Mutating a nanobody against a SocA-like Panacea domain protein

The target is an antitoxin SocA-like Panacea domain-containing protein from the Parcubacteria group.

Its sequence, which may cover just one domain, is: MGKPMEDYRKDIDSVLLMYSVLRRLGSGEVGTFSQRLRSQKTQYLAQTFGISPAYDFNLYFRGPYSPSLAHDLFKLRTEKVEPKVENFTPEELENRFEKAASFLKEKSIRELELITTLHWLQTVAKLPKDAASKKLRVIKESNQEETTKAEAYVEELCQL

The binder is a 125-residue nanobody that starts as: DVQLVESGGGLVQPGGSLRLSCAASGRTISDGLMGWFRQAPGKEREFVVAIDWDGLTYDAVSLEGRFTISRDNAKNTVYLQINSLRPEDTAVYYCASEGLRSSDTDDETEWFGYWGQGTLVTVSS

Predicted complex (target, then binder):
Amino acid sequence: MGKPMEDYRKDIDSVLLMYSVLRRLGSGEVGTFSQRLRSQKTQYLAQTFGISPAYDFNLYFRGPYSPSLAHDLFKLRTEKVEPKVENFTPEELENRFEKAASFLKEKSIRELELITTLHWLQTVAKLPKDAASKKLRVIKESNQEETTKAEAYVEELCQL
Amino acid sequence: DVQLVESGGGLVQPGGSLRLSCAASGRTISDGLMGWFRQAPGKEREFVVAIDWDGLTYDAVSLEGRFTISRDNAKNTVYLQINSLRPEDTAVYYCASEGLRSSDTDDETEWFGYWGQGTLVTVSS
């Protein structure tokens, strides 16, 4: 059976909220491959922090990837939709945003890929922590230093 | 083991068209990024075009859309359609497949870890 990714359509309010969050985080563009990768990782983490609507992520070569997110971002770009870049009204959500922004700051796409891949293996694939780290080393060819750093960041995410 | 084998190069006249093929083995082309690069004599290898697992494409801005990537998942083959050929398009064309390690730069070469041997396209002057 052919199994292309399904067309996952969110309502427009959720798409616009996602877009606003990503643009506040300095992401949400899809004009280059690097921008697309960073937008994917940013949304993965934003929803993990509870500040963006949830998209479904599957594991691909470059870590978790959501085809429906890619579709929505591409459509927003094609339709030239402008983001409404505004702080969250509830103080708790704005505090969560600041934690997400701080977490994302100064991390490379490689670091984000390792972090999100390891987090996905533990939380979606439900692997025990040691098995998830072992799989990360195999599928991402991460060295000991990279793996140890990713483990620490994933522990941080799991304390949210 | 990932292997990429290009074919379809040859001698063409200016204004002509050519379609290159890249047969892949050792991986499924729809699982990741596939792309084309070229290297003209005396120049560095340059990015031409790529296609991702969703079928979205990424074109080098300098090539003004004359190069179109496509794929046939059933044949595990990627194609490069080159239109309106010019003498400066003379180059060895390489098929590429993304590797296991990512890069956080905008250097497209670093997106890829597996490369074919190349196929020569010569546009008569």
């Amino acid at each position: 059976m052919g199994k292309p990714m399904e067309d996952y359509r969110k309502d427009i309010d959720s798409v616009l909220l996602m877009y606003s969050v990503l643009r506040r985080l300095g992401s949400g563009e899809v004009g280059t491959f690097s921008q697309r990768l960073r937008s994917q990782k940013t949304q993965y983490l934003a929803q993990t922090f509870g500040i963006s609507p949830a998209y479904d992520f599957n594991l691909y070569f470059r870590g978790p990837y959501s085809p429906s997110l890619a579709h929505d971002l591409f459509k927003l770009r094609t339709e030239k939709v402008e983001p409404k870049v505004e702080n969250f009204t509830p103080e708790e959500l704005e505090n969560r945003f600041e934690k997400a922004a701080s977490f994302l700051k100064e991390k490379s796409i490689r670091e984000l890929e390792l972090i999100t891949t390891l987090h996905w293996l533990q939380t979606v694939a439900k692997l025990p922590k040691d098995a998830a780290s072992k799989k990360l080393r195999v599928i991402k060819e991460s060295n000991q230093e990279e793996t140890t750093k990713a483990e620490a960041y994933v522990e941080e995410l799991c304390q949210l | 083991d990932v292997q990429l084998v290009e074919s379809g190069g040859g001698l063409v006249q200016p204004g002509g068209s050519l379609r290159l093929s890249c047969a892949a083995s050792g991986r499924t082309i729809s699982d990741g990024l596939m792309g084309w690069f070229r290297q003209a004599p005396g120049k560095e290898r340059e990015f031409v075009v790529a296609i991702d697992w969703d079928g979205l494409t990424y074109d080098a801005v300098s090539l003004e859309g004359r190069f179109t990537i496509s794929r046939d998942n059933a044949k595990n083959t990627v194609y490069l359609q080159i239109n309106s050929l010019r003498p400066e398009d003379t180059a060895v064309y390489y098929c590429a497949s993304e590797g296991l390690r990512s890069s956080d730069t905008d250097d497209e070469t670093e997106w890829f870890g597996y490369w074919g041997q190349g196929t020569l396209v010569t546009v008569s002057s």

The site combines target helices, which carry F33, S34, R38 and I109, with loops carrying Y60, F61, R62 and Y65. Numbering runs sequentially along each chain and follows no antibody scheme.

Every structure here is predicted, and every binding outcome is computed from those structures rather than measured. Each variant adds one mutation to the reference, meaning the best design so far. At first that is the starting nanobody, which has no reliable modelled position on the target.

F112R swaps a phenylalanine in the binder's CDR3, whose contacts are still unknown, for arginine. Under F112R, predicted affinity for the target goes down. The variant has no reliable position either, so contacts cannot explain the drop.

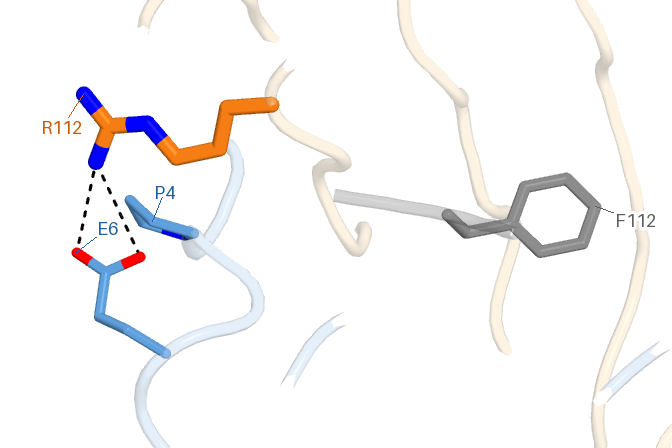
F112R near target P4 and E6, with the old binder laid onto the new pose, the old side chain gray, the new one orange and target residues blue. These views use one predicted model apiece and draw its polar contacts as dashes; the text goes by what most predictions agree on, which may be fewer bonds.

Y58R replaces a CDR2 tyrosine, also without known partners. Once Y58R is introduced, the modelled interaction weakens. Placement stays uncertain, and it is only a guess that the aromatic ring is missed.

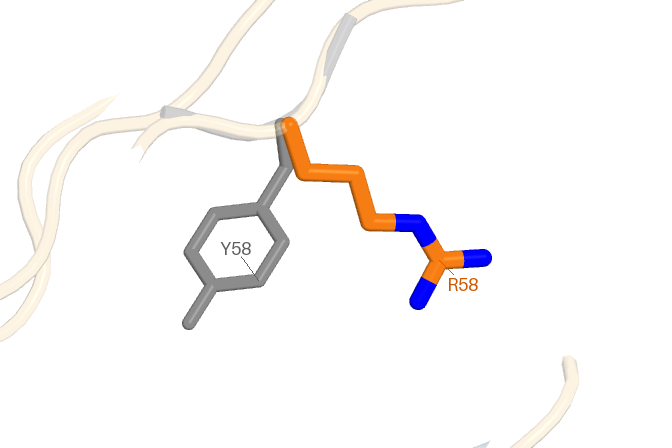
Y58R, with the old binder laid onto the new pose and no target residue close enough to draw.

S102K puts a long, positive lysine in place of a small CDR3 serine. The predicted grip of the S102K variant loosens. Neither version docks convincingly, leaving the cause open.

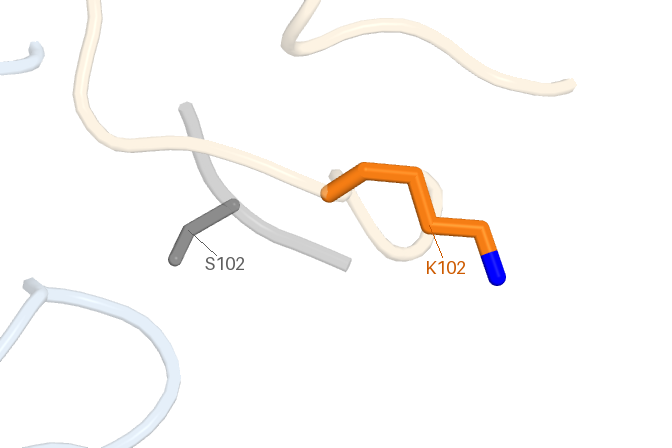
S102K, with the old binder overlaid on the new pose and no target residue within drawing range.

D106L trades a CDR3 aspartate for a hydrophobic leucine. Under D106L, computed affinity falls. Again there are no trustworthy contacts to interpret.

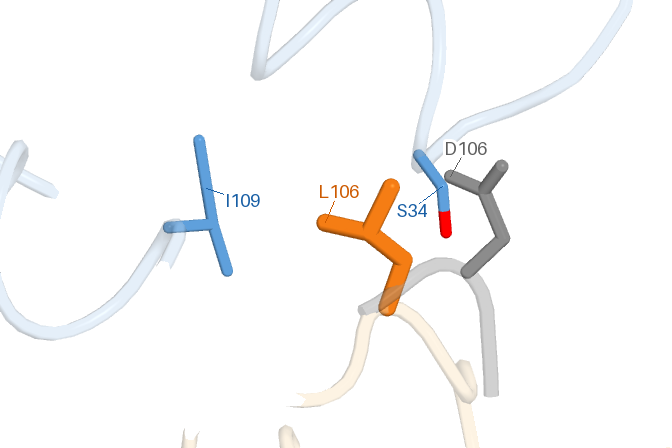
D106L near target S34 and I109, with the old binder laid onto the new pose.

F112N changes the CDR3 phenylalanine to a small, neutral asparagine. With F112N in place, the interaction is predicted to weaken, and the starting design remains the reference. No clear binding mode emerges, but two polar replacements faring worse suggests that this position prefers a hydrophobic or aromatic side chain.

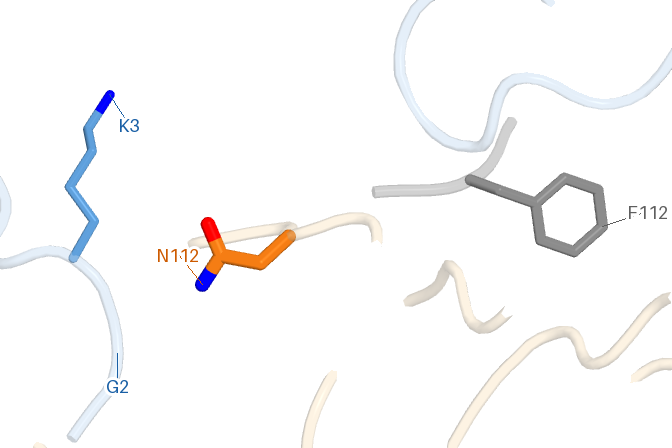
F112N near target G2 and K3, with the old binder laid onto the new pose.

G32R gives a CDR1 glycine, with no established contacts, an arginine side chain. The modelled grip of the G32R variant tightens, and it becomes the reference. The nanobody now takes a defined position, with its R32 resting against target F61. Arginine's long chain and flat, charged tip both suit an aromatic ring, so it plausibly supplies an anchor that glycine cannot.

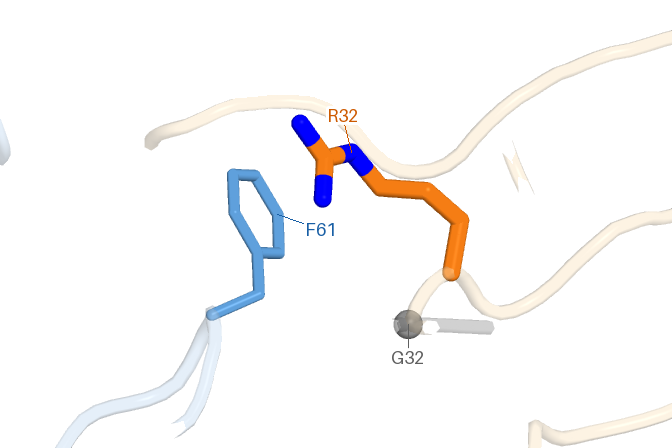
G32R beside target F61.

D31R reverses the charge of the neighboring CDR1 aspartate, which only grazes target F61. Under D31R, expected affinity goes down. The binder loses its defined position, perhaps because a second arginine sits poorly beside R32, or because the aspartate itself is useful.

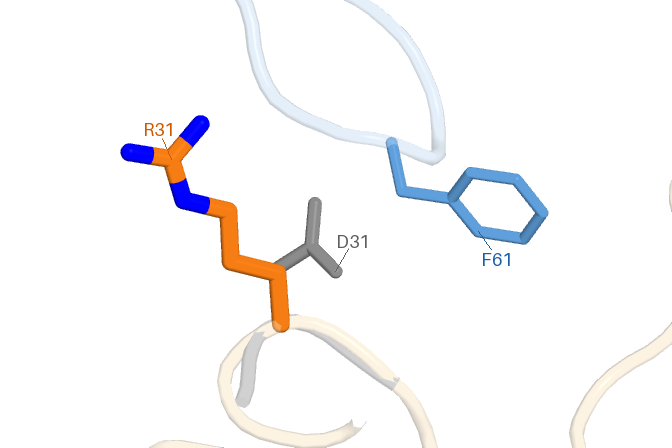
D31R beside target F61, with the variant laid onto the earlier design's pose.

D31G removes that same side chain from the edge of target F61. Once D31G is introduced, the predicted interaction weakens, and placement again becomes uncertain. Added bulk cannot explain both results, so the likelier common cause is loss of the aspartate, which may help shape CDR1.

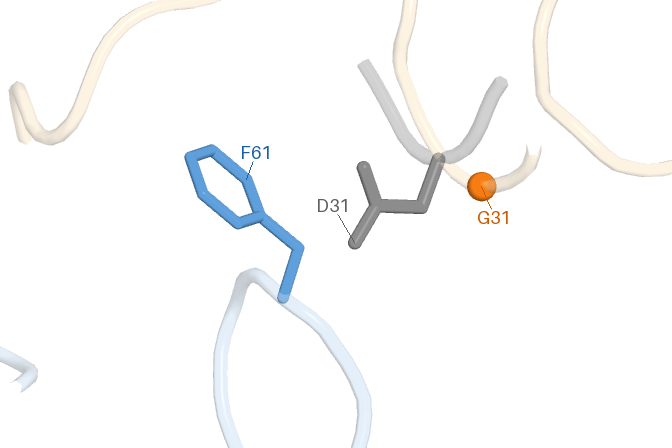
D31G beside target F61.

S103W puts a bulky tryptophan where a CDR3 serine brushes target S34 and I109. The computed grip neither tightens nor loosens appreciably, and the reference keeps its serine. The W103 backbone hydrogen bonds to target S34, while binder D31 meets target Y60 and binder W53 bonds to target Y65. However, binder D104 loses its contact with target S108 and its bond to the I109 backbone, so the changes may cancel.

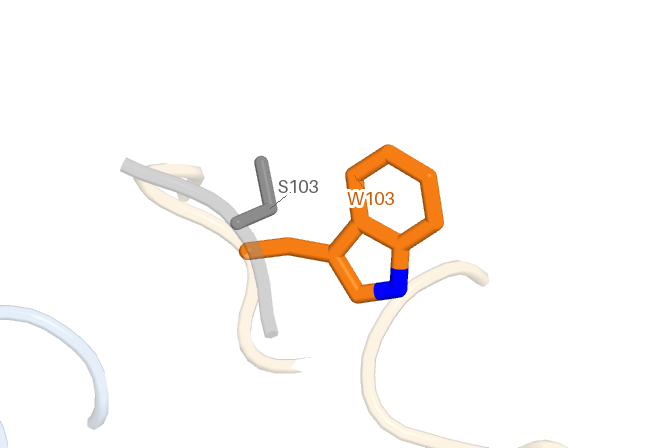
S103W, with no target residue close enough to draw.

E98R alters a CDR3 glutamate that lies against target F33, F61 and R62 and forms a salt bridge with R62. Under E98R, predicted affinity drops sharply, and the binder no longer docks reliably. The likely reason is that attraction to target R62 turns into repulsion between two arginines.

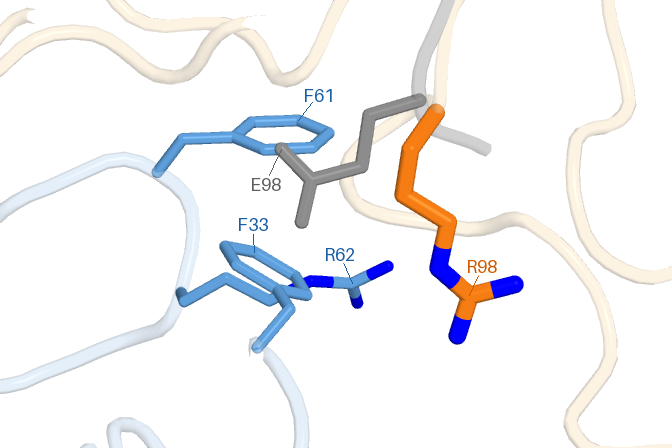
E98R among target F33, F61 and R62, with the variant laid onto the earlier design's pose.

S103D adds a negative charge at the serine that skims target S34 and I109. With S103D in place, the modelled interaction weakens. D103 finds no lasting partner. Binder S102 gains a hydrogen bond to target R62, but the backbones of binder G99 and L100 lose theirs, and binder Y58 loses its bond to target R36. Since tryptophan is tolerated here, charge seems more likely than size to disturb the loop.

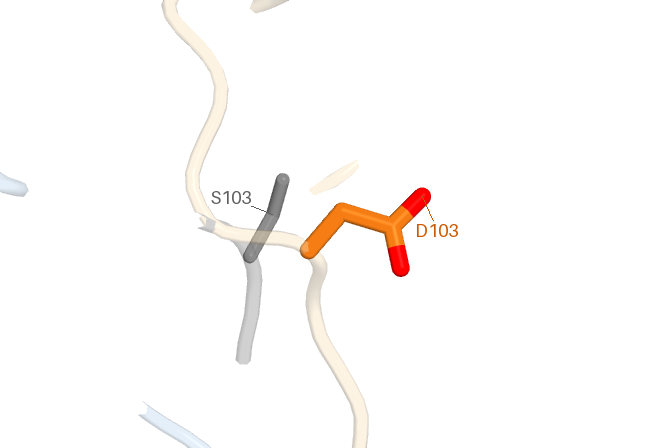
S103D, with no target residue within drawing range.

E108D takes one carbon out of a CDR3 glutamate that has no consistent target contact. The predicted grip of the E108D variant tightens, and the mutation joins G32R in the reference. D108 nestles against target T32 and F33 and hydrogen bonds to the F33 backbone. Binder S102 and D106 gain bonds to target R62 and Q35 respectively, while binder L100 eases away from target E141 and binder D104 from the side of target I109. Aspartate often caps exposed backbone at the start of a helix, which may be why the shorter acid fits.

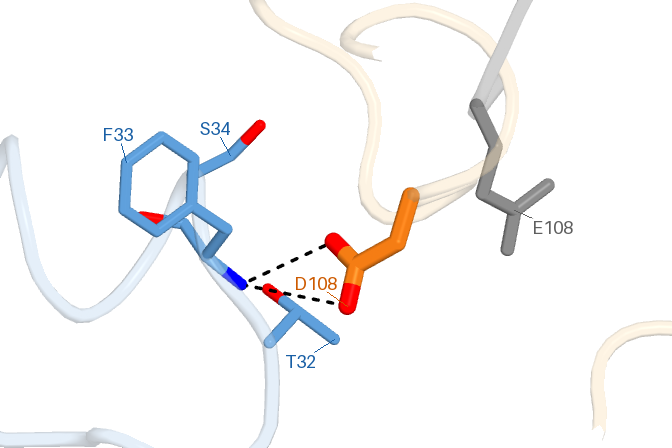
E108D beside target T32, F33 and S34.

L100S shrinks a CDR3 leucine in light contact with target F61, R62 and E141. Under L100S, computed affinity goes down. The S100 backbone bonds to target R62 and binder S102 bonds to target E113, but binder D106 lets go of target Q35. The leucine may matter more for the loop's shape than for its direct contacts.

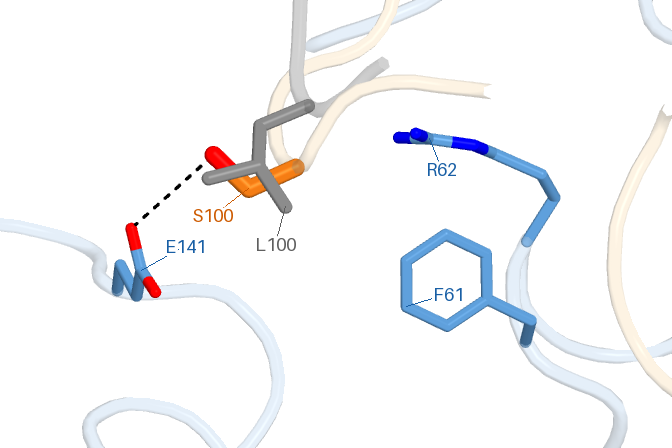
L100S near target F61, R62 and E141.

R101H replaces a CDR3 arginine whose backbone hydrogen bonds to target R62. Once R101H is introduced, the predicted interaction persists essentially unaltered, and the reference keeps arginine. Histidine makes the same bond, which probably explains the tolerance, since a backbone contact needs no particular side chain.

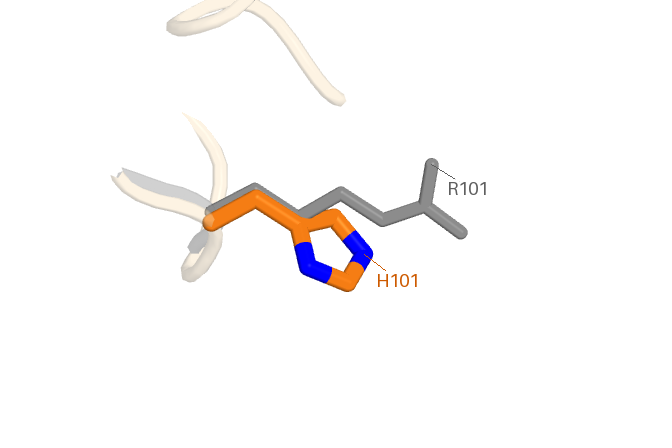
R101H, with no target residue close enough to draw.

L33E puts glutamate in place of the CDR1 leucine that leans on target F33. The modelled grip of the L33E variant loosens greatly, and no dependable binding mode remains. A charged group is costly to strip of water, and a phenylalanine ring presumably offers little in return.

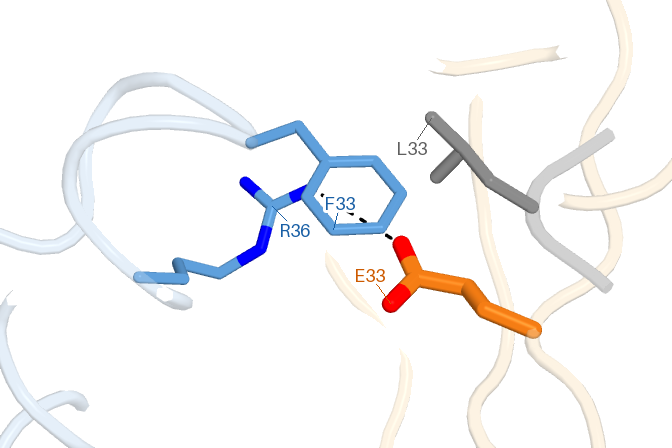
Binder mutation L33E near target F33 and R36.

D104Y changes a CDR3 aspartate that forms a salt bridge with target R38, touches S108 and hydrogen bonds to the I109 backbone. Under D104Y, expected affinity falls steeply. Y104 makes no stable target contact, and the interface shifts. Binder L100 and R101 engage target E141, but R101 loses its bond to target R62 and approaches the like-charged target R110. Binder Y58 and E98 also leave target T32 and F33 respectively. Tyrosine apparently cannot replace a compact acid that serves both an arginine and a backbone group.

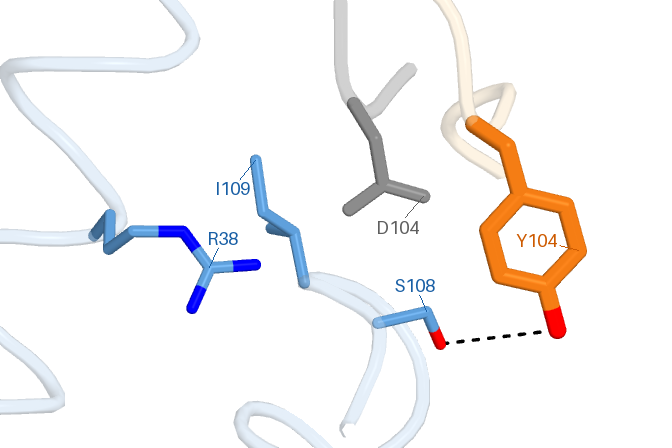
D104Y near target R38, S108 and I109.

D54G removes a CDR2 aspartate that touches and hydrogen bonds to target Y65. Once D54G is introduced, the predicted interaction strengthens, and the mutation is kept. G54 only brushes target Y60 and Y65. Binder D31 now settles against target F61 and bonds to its backbone, and binder W53 exchanges target Y60 for L37, although binder Y58 and E98 lose contact with target T32 and F33 respectively. Glycine's small size and flexibility may let the loops seat better, outweighing the lost bond.

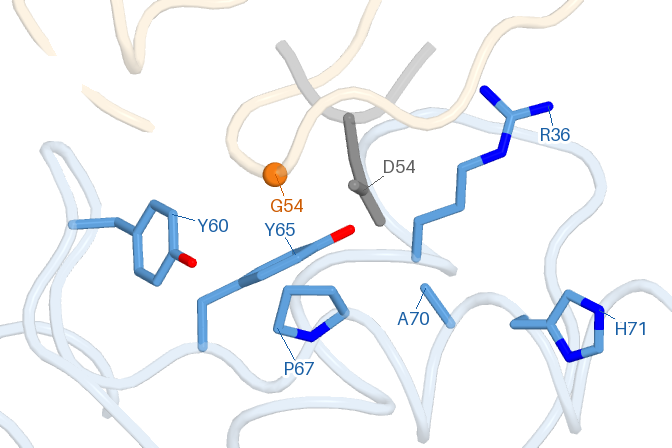
D54G with target R36, Y60, Y65, P67, A70 and H71.

The best design carries G32R, E108D and D54G. It has a confidently modelled interface and is predicted to bind far better than the start.

Its sequence is: DVQLVESGGGLVQPGGSLRLSCAASGRTISDRLMGWFRQAPGKEREFVVAIDWGGLTYDAVSLEGRFTISRDNAKNTVYLQINSLRPEDTAVYYCASEGLRSSDTDDDTEWFGYWGQGTLVTVSS

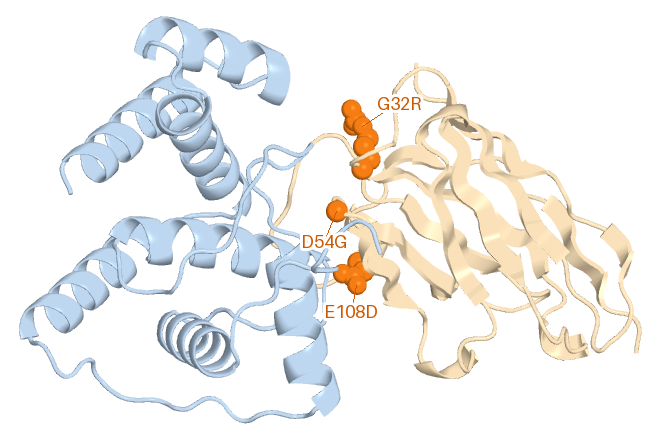
The whole final complex, with the target pale blue, the binder pale orange and the side chains that differ from the start as orange spheres.

The predictions favor a binder that covers this target's aromatic residues. Target F33 gathers the hydrophobic binder residues L33, W53, W111 and F112, while target F61 is met by binder D31, R32 and E98. Binder L56 extends the interface to target A70, and binder Y58 to target R36 and F74. Of these, W53, L56 and W111 are untested by mutation.

They also favor precisely placed acids on the binder: glutamate at 98 for target R62, aspartate at 104 for target R38 and the I109 backbone, and aspartate over glutamate at 108 for the target's F33 backbone. Binder position 32 does better with arginine than glycine, and 54 with glycine than aspartate, while 101 tolerates histidine and 103 tryptophan.

The changes most worth avoiding, by these predictions, are an acid at binder position 33, a positive charge at 98 and a bulky neutral ring at 104. The models also disfavor polar replacements for binder L100 or F112, removal of D31 or D106, an acid at 103, and positive charges at 58 or 102.